The starting design, a 66-residue minibinder, lay with its first helix along a helical face of Mediator of RNA polymerase II transcription subunit 22 from Nippostrongylus brasiliensis. All structures and binding outcomes here were computed, not measured.

Target sequence: MSAQLITQKRLLSRYGNKLEKVISSFKEECLEGLQVSEGSSRTERLDSIRRLEESIGAIEAVTAKLENTLGEYTVFVDSDGKVPASEWEQYVETAESSLAKALDYLVLLKARLRSFKAAESL

Starting binder: SSLRQSVRMKRLRRELLKIIATGGAGSPEELERLIREAREILAEAARTPNYDQDYARQLARALAQV

In silico complex, binder last:
Amino acid sequence: MSAQLITQKRLLSRYGNKLEKVISSFKEECLEGLQVSEGSSRTERLDSIRRLEESIGAIEAVTAKLENTLGEYTVFVDSDGKVPASEWEQYVETAESSLAKALDYLVLLKARLRSFKAAESL
Amino acid sequence: SSLRQSVRMKRLRRELLKIIATGGAGSPEELERLIREAREILAEAARTPNYDQDYARQLARALAQV
């Protein structure tokens, strides 16, 4: 097994796991715990905006790394021609599942961020 | 190949869906690049019977919403 193949498989697993962990860490804090309230102070609203922006940035950063690694992996698999389909299917499906979940949460987080920003402008 | 093109189509769809959900790309140049790349791979899919036609349709639907 080539050193490049071993490295890319390790990075796919690492970034996939990191993405799942980052999503889990922010799901309860940002999707369940932050809501726009007419009674909240400006300081509380600005803090919520900062937390949402941090969460979105973290998910996007790991998503970008996983996307890039997945793209490189598929180029290597195609050029090598010797990686069994049973192997690359597993790695591709796992990475794609994490990326789809990240997209779903990013959409929800960005909608929540827009709600906080709209309230701040009023 | 089929694997590379499948992963490219899914990535492009995710990028377009993100733009749709957030009200726009960060730059017009990036949006133009995504649209161009999506059109190119859809043209390839139309010429290649081995492409996943259900996923090509999903990408085309996302492109139409941009």
């Amino acid at each position: 097994m080539s050193a490049q193949l071993i490295t890319q498989k390790r990075l796919l697993s690492r970034y996939g796991n990191k993405l799942e962990k980052v999503i889990s860490s922010f799901k309860e804090e940002c999707l369940e715990g932050l809501q726009v309230s007419e009674g909240s102070s400006r300081t509380e609203r600005l803090d919520s905006i900062r937390r949402l922006e941090e969460s979105i940035g973290a998910i996007e950063a790991v998503t970008a790394k996983l996307e890039n690694t997945l793209g490189e992996y598929t180029v290597f698999v195609d050029s090598d021609g010797k990686v069994p389909a049973s192997e690359w299917e597993q790695y591709v499906e796992t990475a794609e599942s994490s990326l789809a979940k990240a997209l779903d949460y990013l959409v929800l987080l960005k909608a929540r961020l827009r709600s906080f920003k709209a309230a701040e402008s009023l | 190949s089929s694997l590379r093109q499948s992963v490219r189509m899914k990535r492009l769809r995710r990028e377009l869906l993100k733009i749709i959900a957030t009200g726009g790309a960060g730059s017009p140049e990036e949006l133009e690049r995504l649209i161009r790349e999506a059109r190119e791979i859809l043209a390839e899919a139309a010429r290649t019977p081995n492409y996943d036609q259900d996923y090509a349709r999903q990408l085309a639907r996302a492109l139409a919403q941009v």

At one end, binder Leu3 rested against target Thr74, Val77, Trp88 and Val92. Midway, binder Arg14 formed salt bridges with target Glu67 and Glu96. Farther along, binder Leu17 and Ala21 met target Leu103 and Val107, respectively.

## Round 1

Against the starting design, the variant with Val7→Ile, Arg13→His and Tyr55→Arg was predicted to bind far more weakly. It could not be placed reliably on the target. Only Val7 had made steady contact, with target Leu70 and Thr74. Isoleucine may have crowded that spot, but the three mutations were not separated.

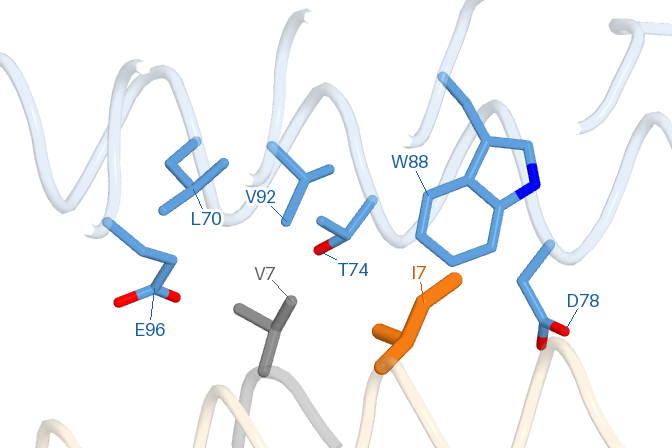
Val7→Ile near target Leu70 and Thr74, with the old side chain gray, the new one orange and target residues blue. In every panel, a dashed line is a polar contact in that particular model; a bond that most other predictions lack is treated as absent in the text.

## Round 2

With Leu3→Ala and Arg11→Tyr, the predicted interaction was strongly disfavoured, and no dependable pose emerged. Alanine offered less surface to the patch around target Trp88, while tyrosine removed a positive charge beside target Glu67. Either could have contributed.

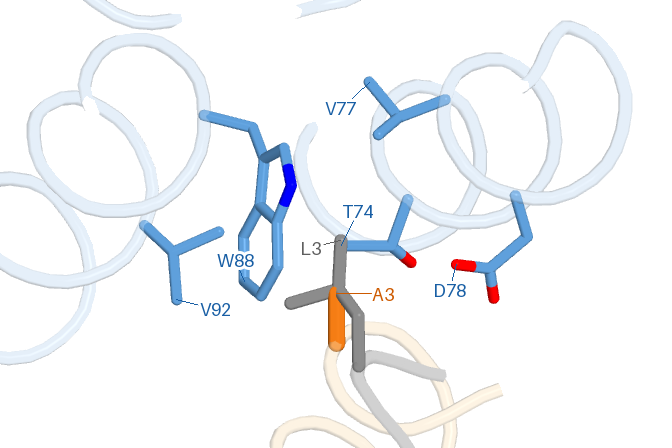
Leu3→Ala with target Thr74, Val77, Trp88 and Val92.

## Round 3

Lys18→Leu was a keeper, predicted to bind better, and became the running best. The lysine had only grazed target Glu60, Leu103 and Lys110, whereas leucine packed against Leu103, Leu106 and Val107. A nonpolar side chain probably suited this greasy surface better, even though binder Ser1 lost its hydrogen bond to target Asp78.

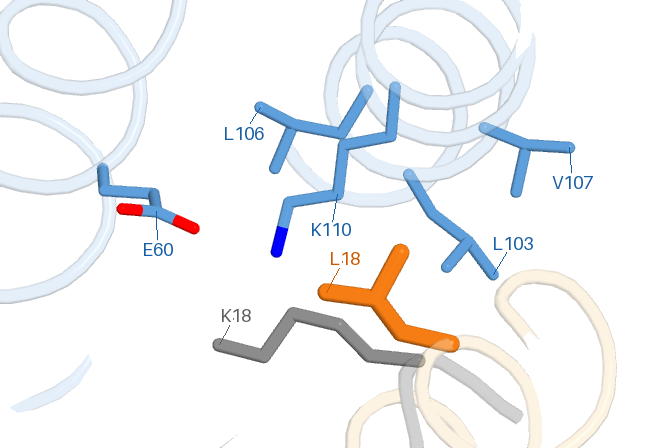
Lys18→Leu with target Leu103, Leu106 and Val107.

## Round 4

When it came to Leu3→Gln and Leu18→Tyr, predicted binding got much worse. Tyr18 kept the leucine's contacts and added hydrogen bonds to target Glu60 and Lys110, although binder Leu17 lost touch with target Leu103. Gln3 retained only target Trp88. A polar amide on that largely nonpolar patch was a plausible cause, but tyrosine could not be cleared.

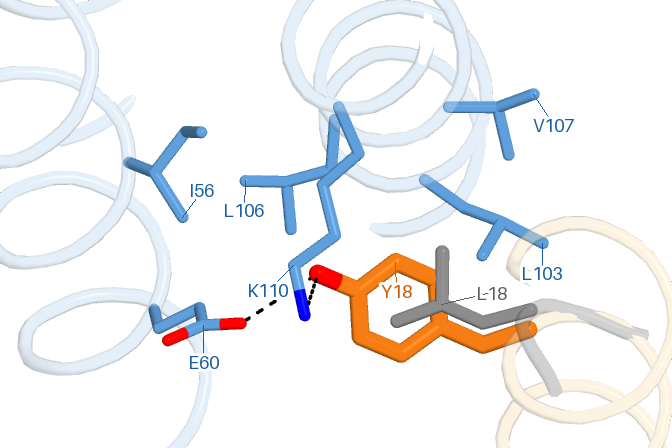
Leu18→Tyr with target Glu60, Leu103, Leu106, Val107 and Lys110.

## Round 5

Relative to the running best, the variant with Leu3→Ala, Arg11→Asn and Leu17→Lys bound more weakly in the prediction. Ala3 still reached target Thr74, Val77 and Trp88, but Asn11 scarcely reached Glu67, and Lys17 set a charged residue against Leu103. New packing elsewhere, on target Trp88 and Val92, evidently did not compensate.

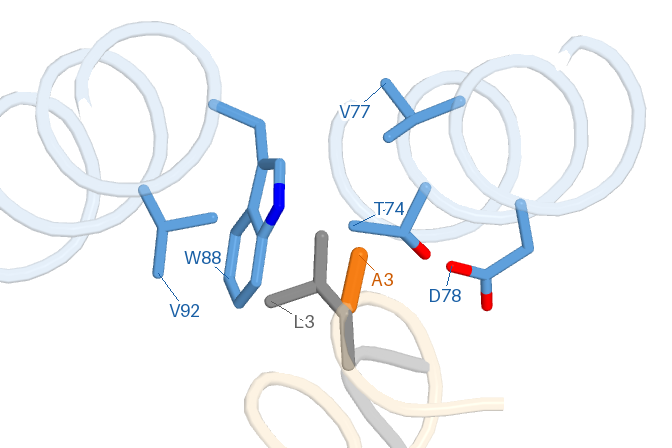
Leu3→Ala with target Thr74, Val77, Asp78 and Trp88.

## Round 6

Under Lys10→Thr, Arg14→Gly and Ala21→Glu, the modelled interaction was heavily disfavoured, leaving no trustworthy pose. Arg14 had paired its charged tip with target Glu67 while lying against Leu99 and Leu103. Glycine could do neither and tends to loosen helices. The other mutations removed a positive charge near target Glu96 and put an acid where binder Ala21 had met target Val107.

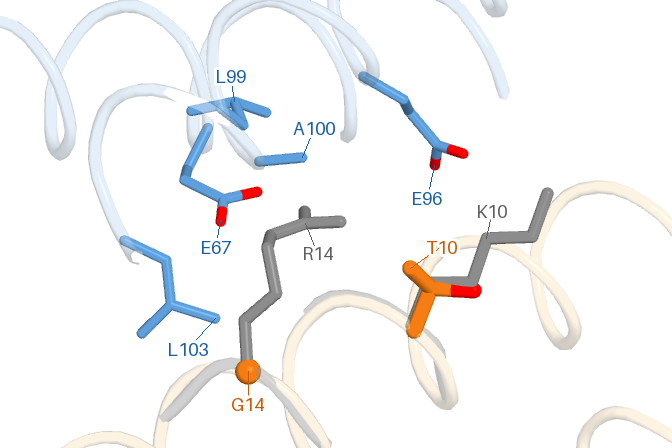
Arg14→Gly and Lys10→Thr, laid onto the earlier pose, with target Glu67, Glu96, Leu99 and Leu103.

## Round 7

Arg4→Ala with Lys10→Arg improved predicted binding and was carried forward. Ala4 preserved the packing on target Thr74 and Val75 and the backbone hydrogen bond to Asp78, suggesting that the long side chain had been dispensable. Lys10 had merely leaned on target Glu96, but Arg10, with its broad guanidinium group, formed salt bridges to Glu93 and Glu96. That was a likely source of the gain, though neither mutation was tried alone.

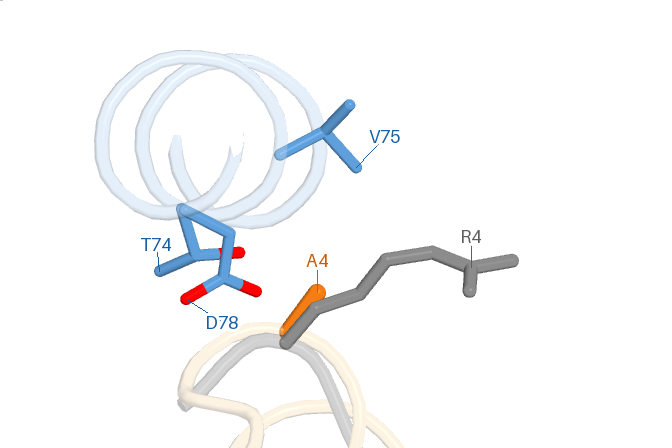
Arg4→Ala with target Thr74, Val75 and Asp78.

## Round 8

As for Leu3→Asn and Arg11→Asp, predicted binding fell steeply, and the variant found no convincing placement. Asparagine was short and polar for the patch around target Trp88. Aspartate, replacing an arginine that had touched target Glu67 and hydrogen-bonded to Asn68, would be expected to repel the glutamate.

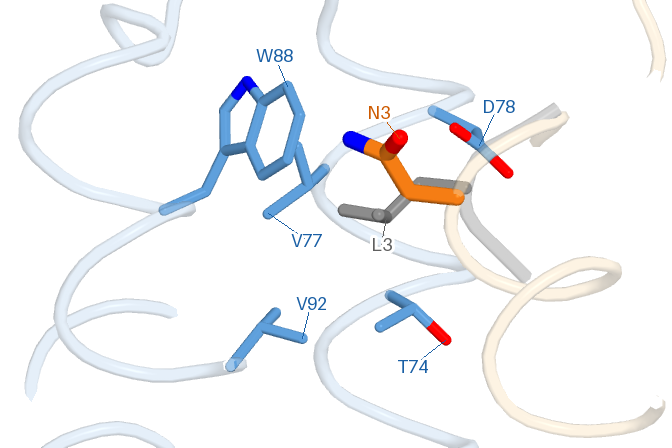
Leu3→Asn, laid onto the earlier pose, with target Thr74, Val77, Trp88 and Val92.

## Round 9

Compared with the running best, the variant with Ala4→Gln, Arg10→Pro and Arg11→Tyr was computed to bind far more weakly. Its position on the target was uncertain. Two arginines facing target glutamates were gone, and proline, lacking a backbone NH, probably disrupted the binding helix. Little could be inferred about Gln4.

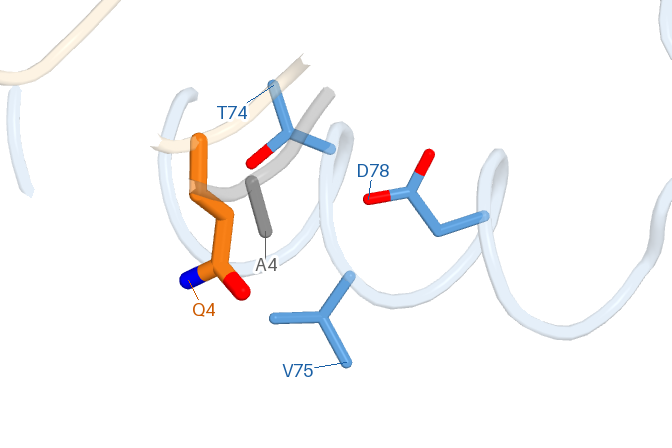
Ala4→Gln with target Thr74, Val75 and Asp78.

## Round 10

With Arg10→Trp, Arg11→Lys and Leu17→Tyr, the interaction was predicted to be much less favourable. Trp10 packed on target Glu96, Leu99 and Ala100 but gave up the salt bridges. Lys11 lost the hydrogen bond to target Asn68, and Tyr17 made no lasting contact. Binder Arg14 also parted from target Glu96 and Leu99. Added aromatic surface apparently could not replace the charge pairs and leucine packing.

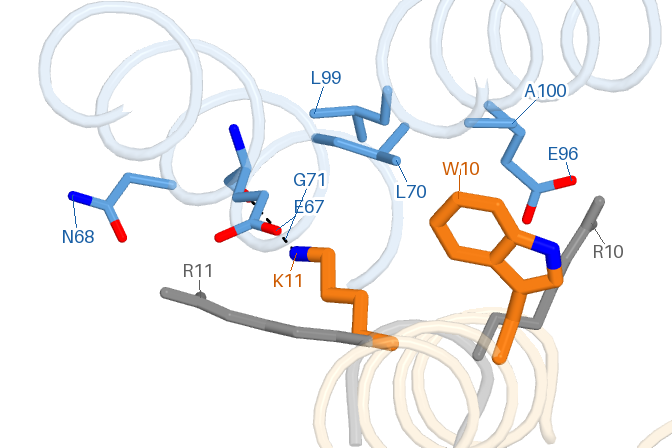
Arg10→Trp and Arg11→Lys with target Glu67, Asn68, Glu96, Leu99 and Ala100.

## Round 11

The variant with Glu15→His, Ala21→Gly and Tyr55→Ala earned its place as the running best, with better predicted binding. Glu15 had made no steady contact, whereas His15 packed against and hydrogen-bonded to target Glu67, which also gained a salt bridge from binder Arg11. Gly21 only brushed target Val107, and Ala55 gave up a marginal contact with Glu93. Removing an acid near Glu67 plausibly helped, but the credit could not be divided.

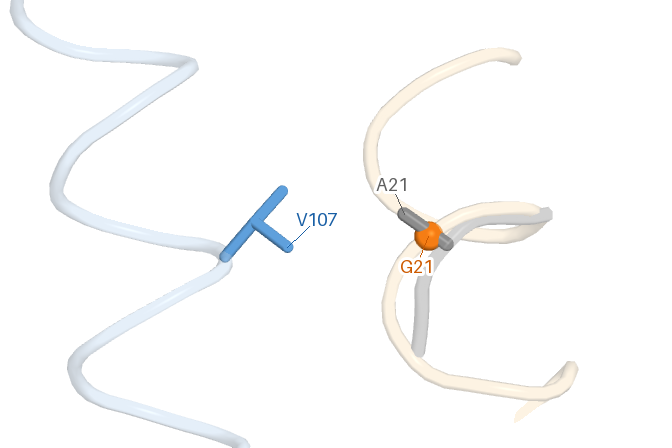
Ala21→Gly with target Val107.

## Round 12

When it came to Leu3→Tyr and Arg11→Gln, predicted binding got worse, and the binder sat differently. Tyr3 touched target Thr74 and Val92 but lost Val77, Trp88 and the backbone bond to Asp78. Neutral Gln11 held neither target Glu67 nor Asn68. Both a poorly fitting ring and the missing charge may have mattered.

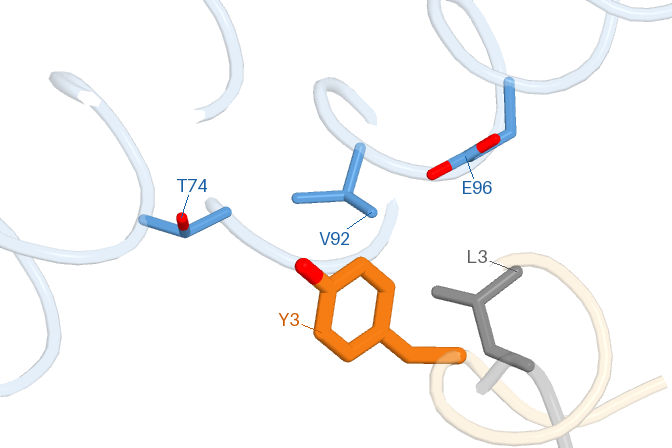
Leu3→Tyr, with the old binder laid onto the new pose, beside target Thr74 and Val92.

## Round 13

Set against the running best, the Leu3→Lys variant was predicted to bind far more weakly. The pose changed, and of the leucine's partners only target Trp88 remained. This lone mutation showed the importance of position 3, probably because a flexible, charged side chain made a poor fit for a patch suited to branched hydrocarbon.

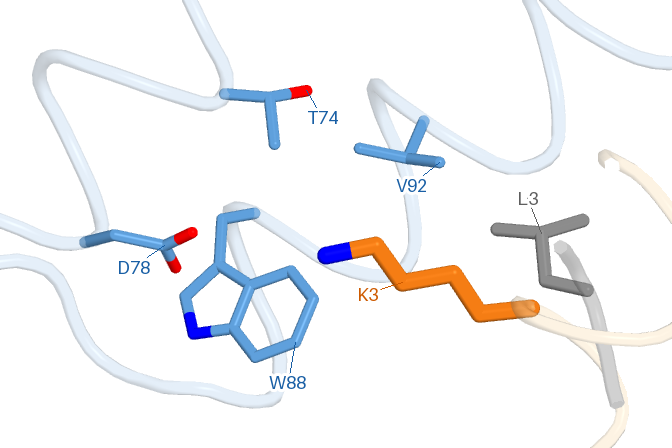
Leu3→Lys, with the old binder laid onto the new pose, beside target Thr74, Trp88 and Val92.

## Round 14

Under Ala4→Gly, the computed interaction was strongly disfavoured. The binder shifted, and position 4 lost its hold on target Thr74, Val75 and Asp78. Removing one methyl group may have cost both packing and the helical stability that positioned the backbone hydrogen bond.

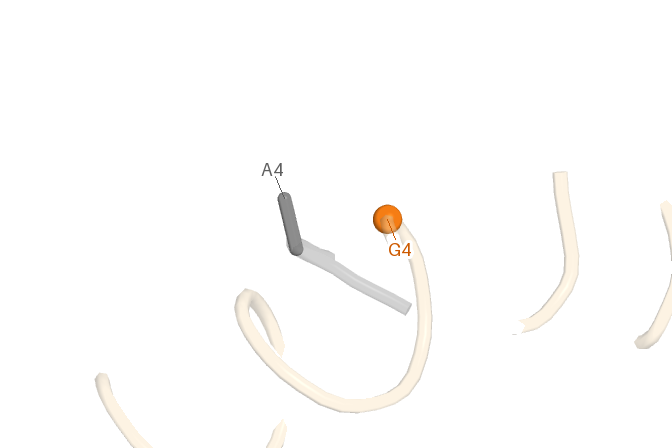
Ala4→Gly, with the old binder laid onto the new pose and no target residue near enough to draw.

## Round 15

Leu18→Ile brought no real gain or loss in predicted binding, so leucine stayed. Isoleucine kept target Leu103 and exchanged Leu106 and Val107 for Lys110. Nonpolar character seemed to matter more here than exact shape.

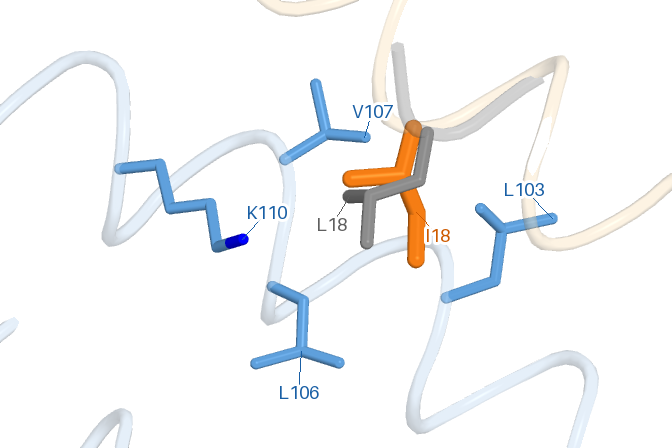
Leu18→Ile with target Leu103, Leu106, Val107 and Lys110.

## Round 16

As for Ala4→Tyr and Arg10→Lys, predicted binding declined. Tyr4 kept the alanine's contacts and added target Gly71, but Lys10 lost the salt bridges to Glu93 and Glu96. Elsewhere, binder His15 left target Glu67, binder Leu18 left target Val107, and binder Glu30 approached the like-charged target Glu60. The result fitted a preference for arginine at position 10 without isolating it.

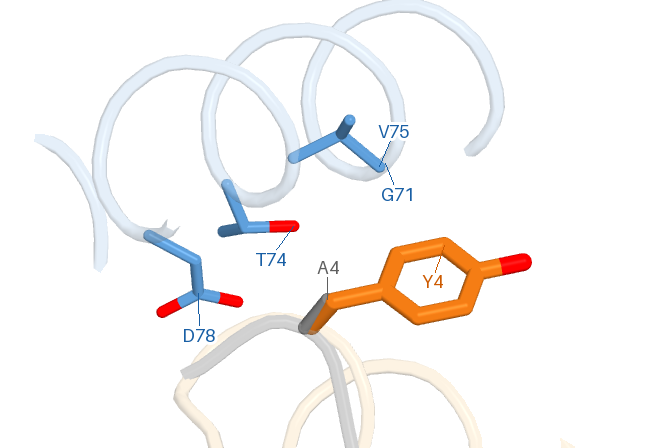
Ala4→Tyr with target Gly71, Thr74, Val75 and Asp78.

## The final design

The best design overall came from round 11 and carried Arg4→Ala, Lys10→Arg, Glu15→His, Lys18→Leu, Ala21→Gly and Tyr55→Ala. Its interface was modelled with confidence, and its predicted binding was far better than that of the start.

Final binder: SSLAQSVRMRRLRRHLLLIIGTGGAGSPEELERLIREAREILAEAARTPNYDQDAARQLARALAQV

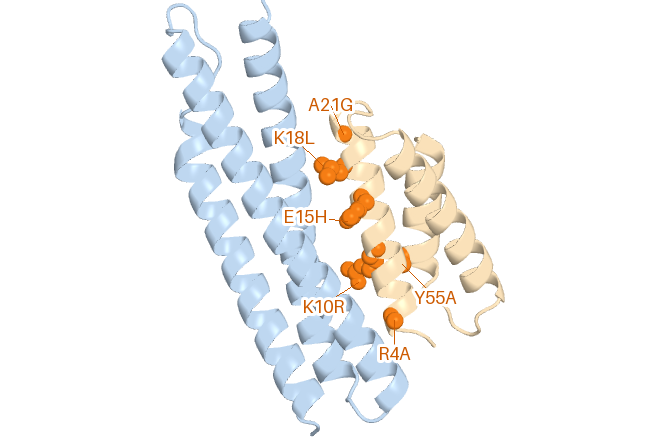
The final complex, with the target pale blue, the binder pale orange and side chains that differ from the start as orange spheres.

The predictions favoured an unbroken helix with nonpolar contacts at both ends and positive charge between them. At one end, they favoured binder Leu3 against target Val77, Trp88 and Val92, with Ala4 and Val7 beside Thr74 and the binder's backbone bonded to Asp78. At the other, they favoured binder Leu17 and either leucine or isoleucine at position 18, against target Leu103. In the middle, the preferred design set Arg10, Arg11, Arg14 and His15 against the acidic stretch formed by target Glu67, Glu93 and Glu96, although these positions were only ever changed in combination.

The clearest things to avoid were lysine at binder positions 3 and 18 and glycine at position 4. Combined mutations also argued against other replacements for Leu3 or Leu17, giving up the central arginines, and proline within the helix. Larger side chains that added contacts brought no predicted gain when existing packing or salt bridges were lost alongside them.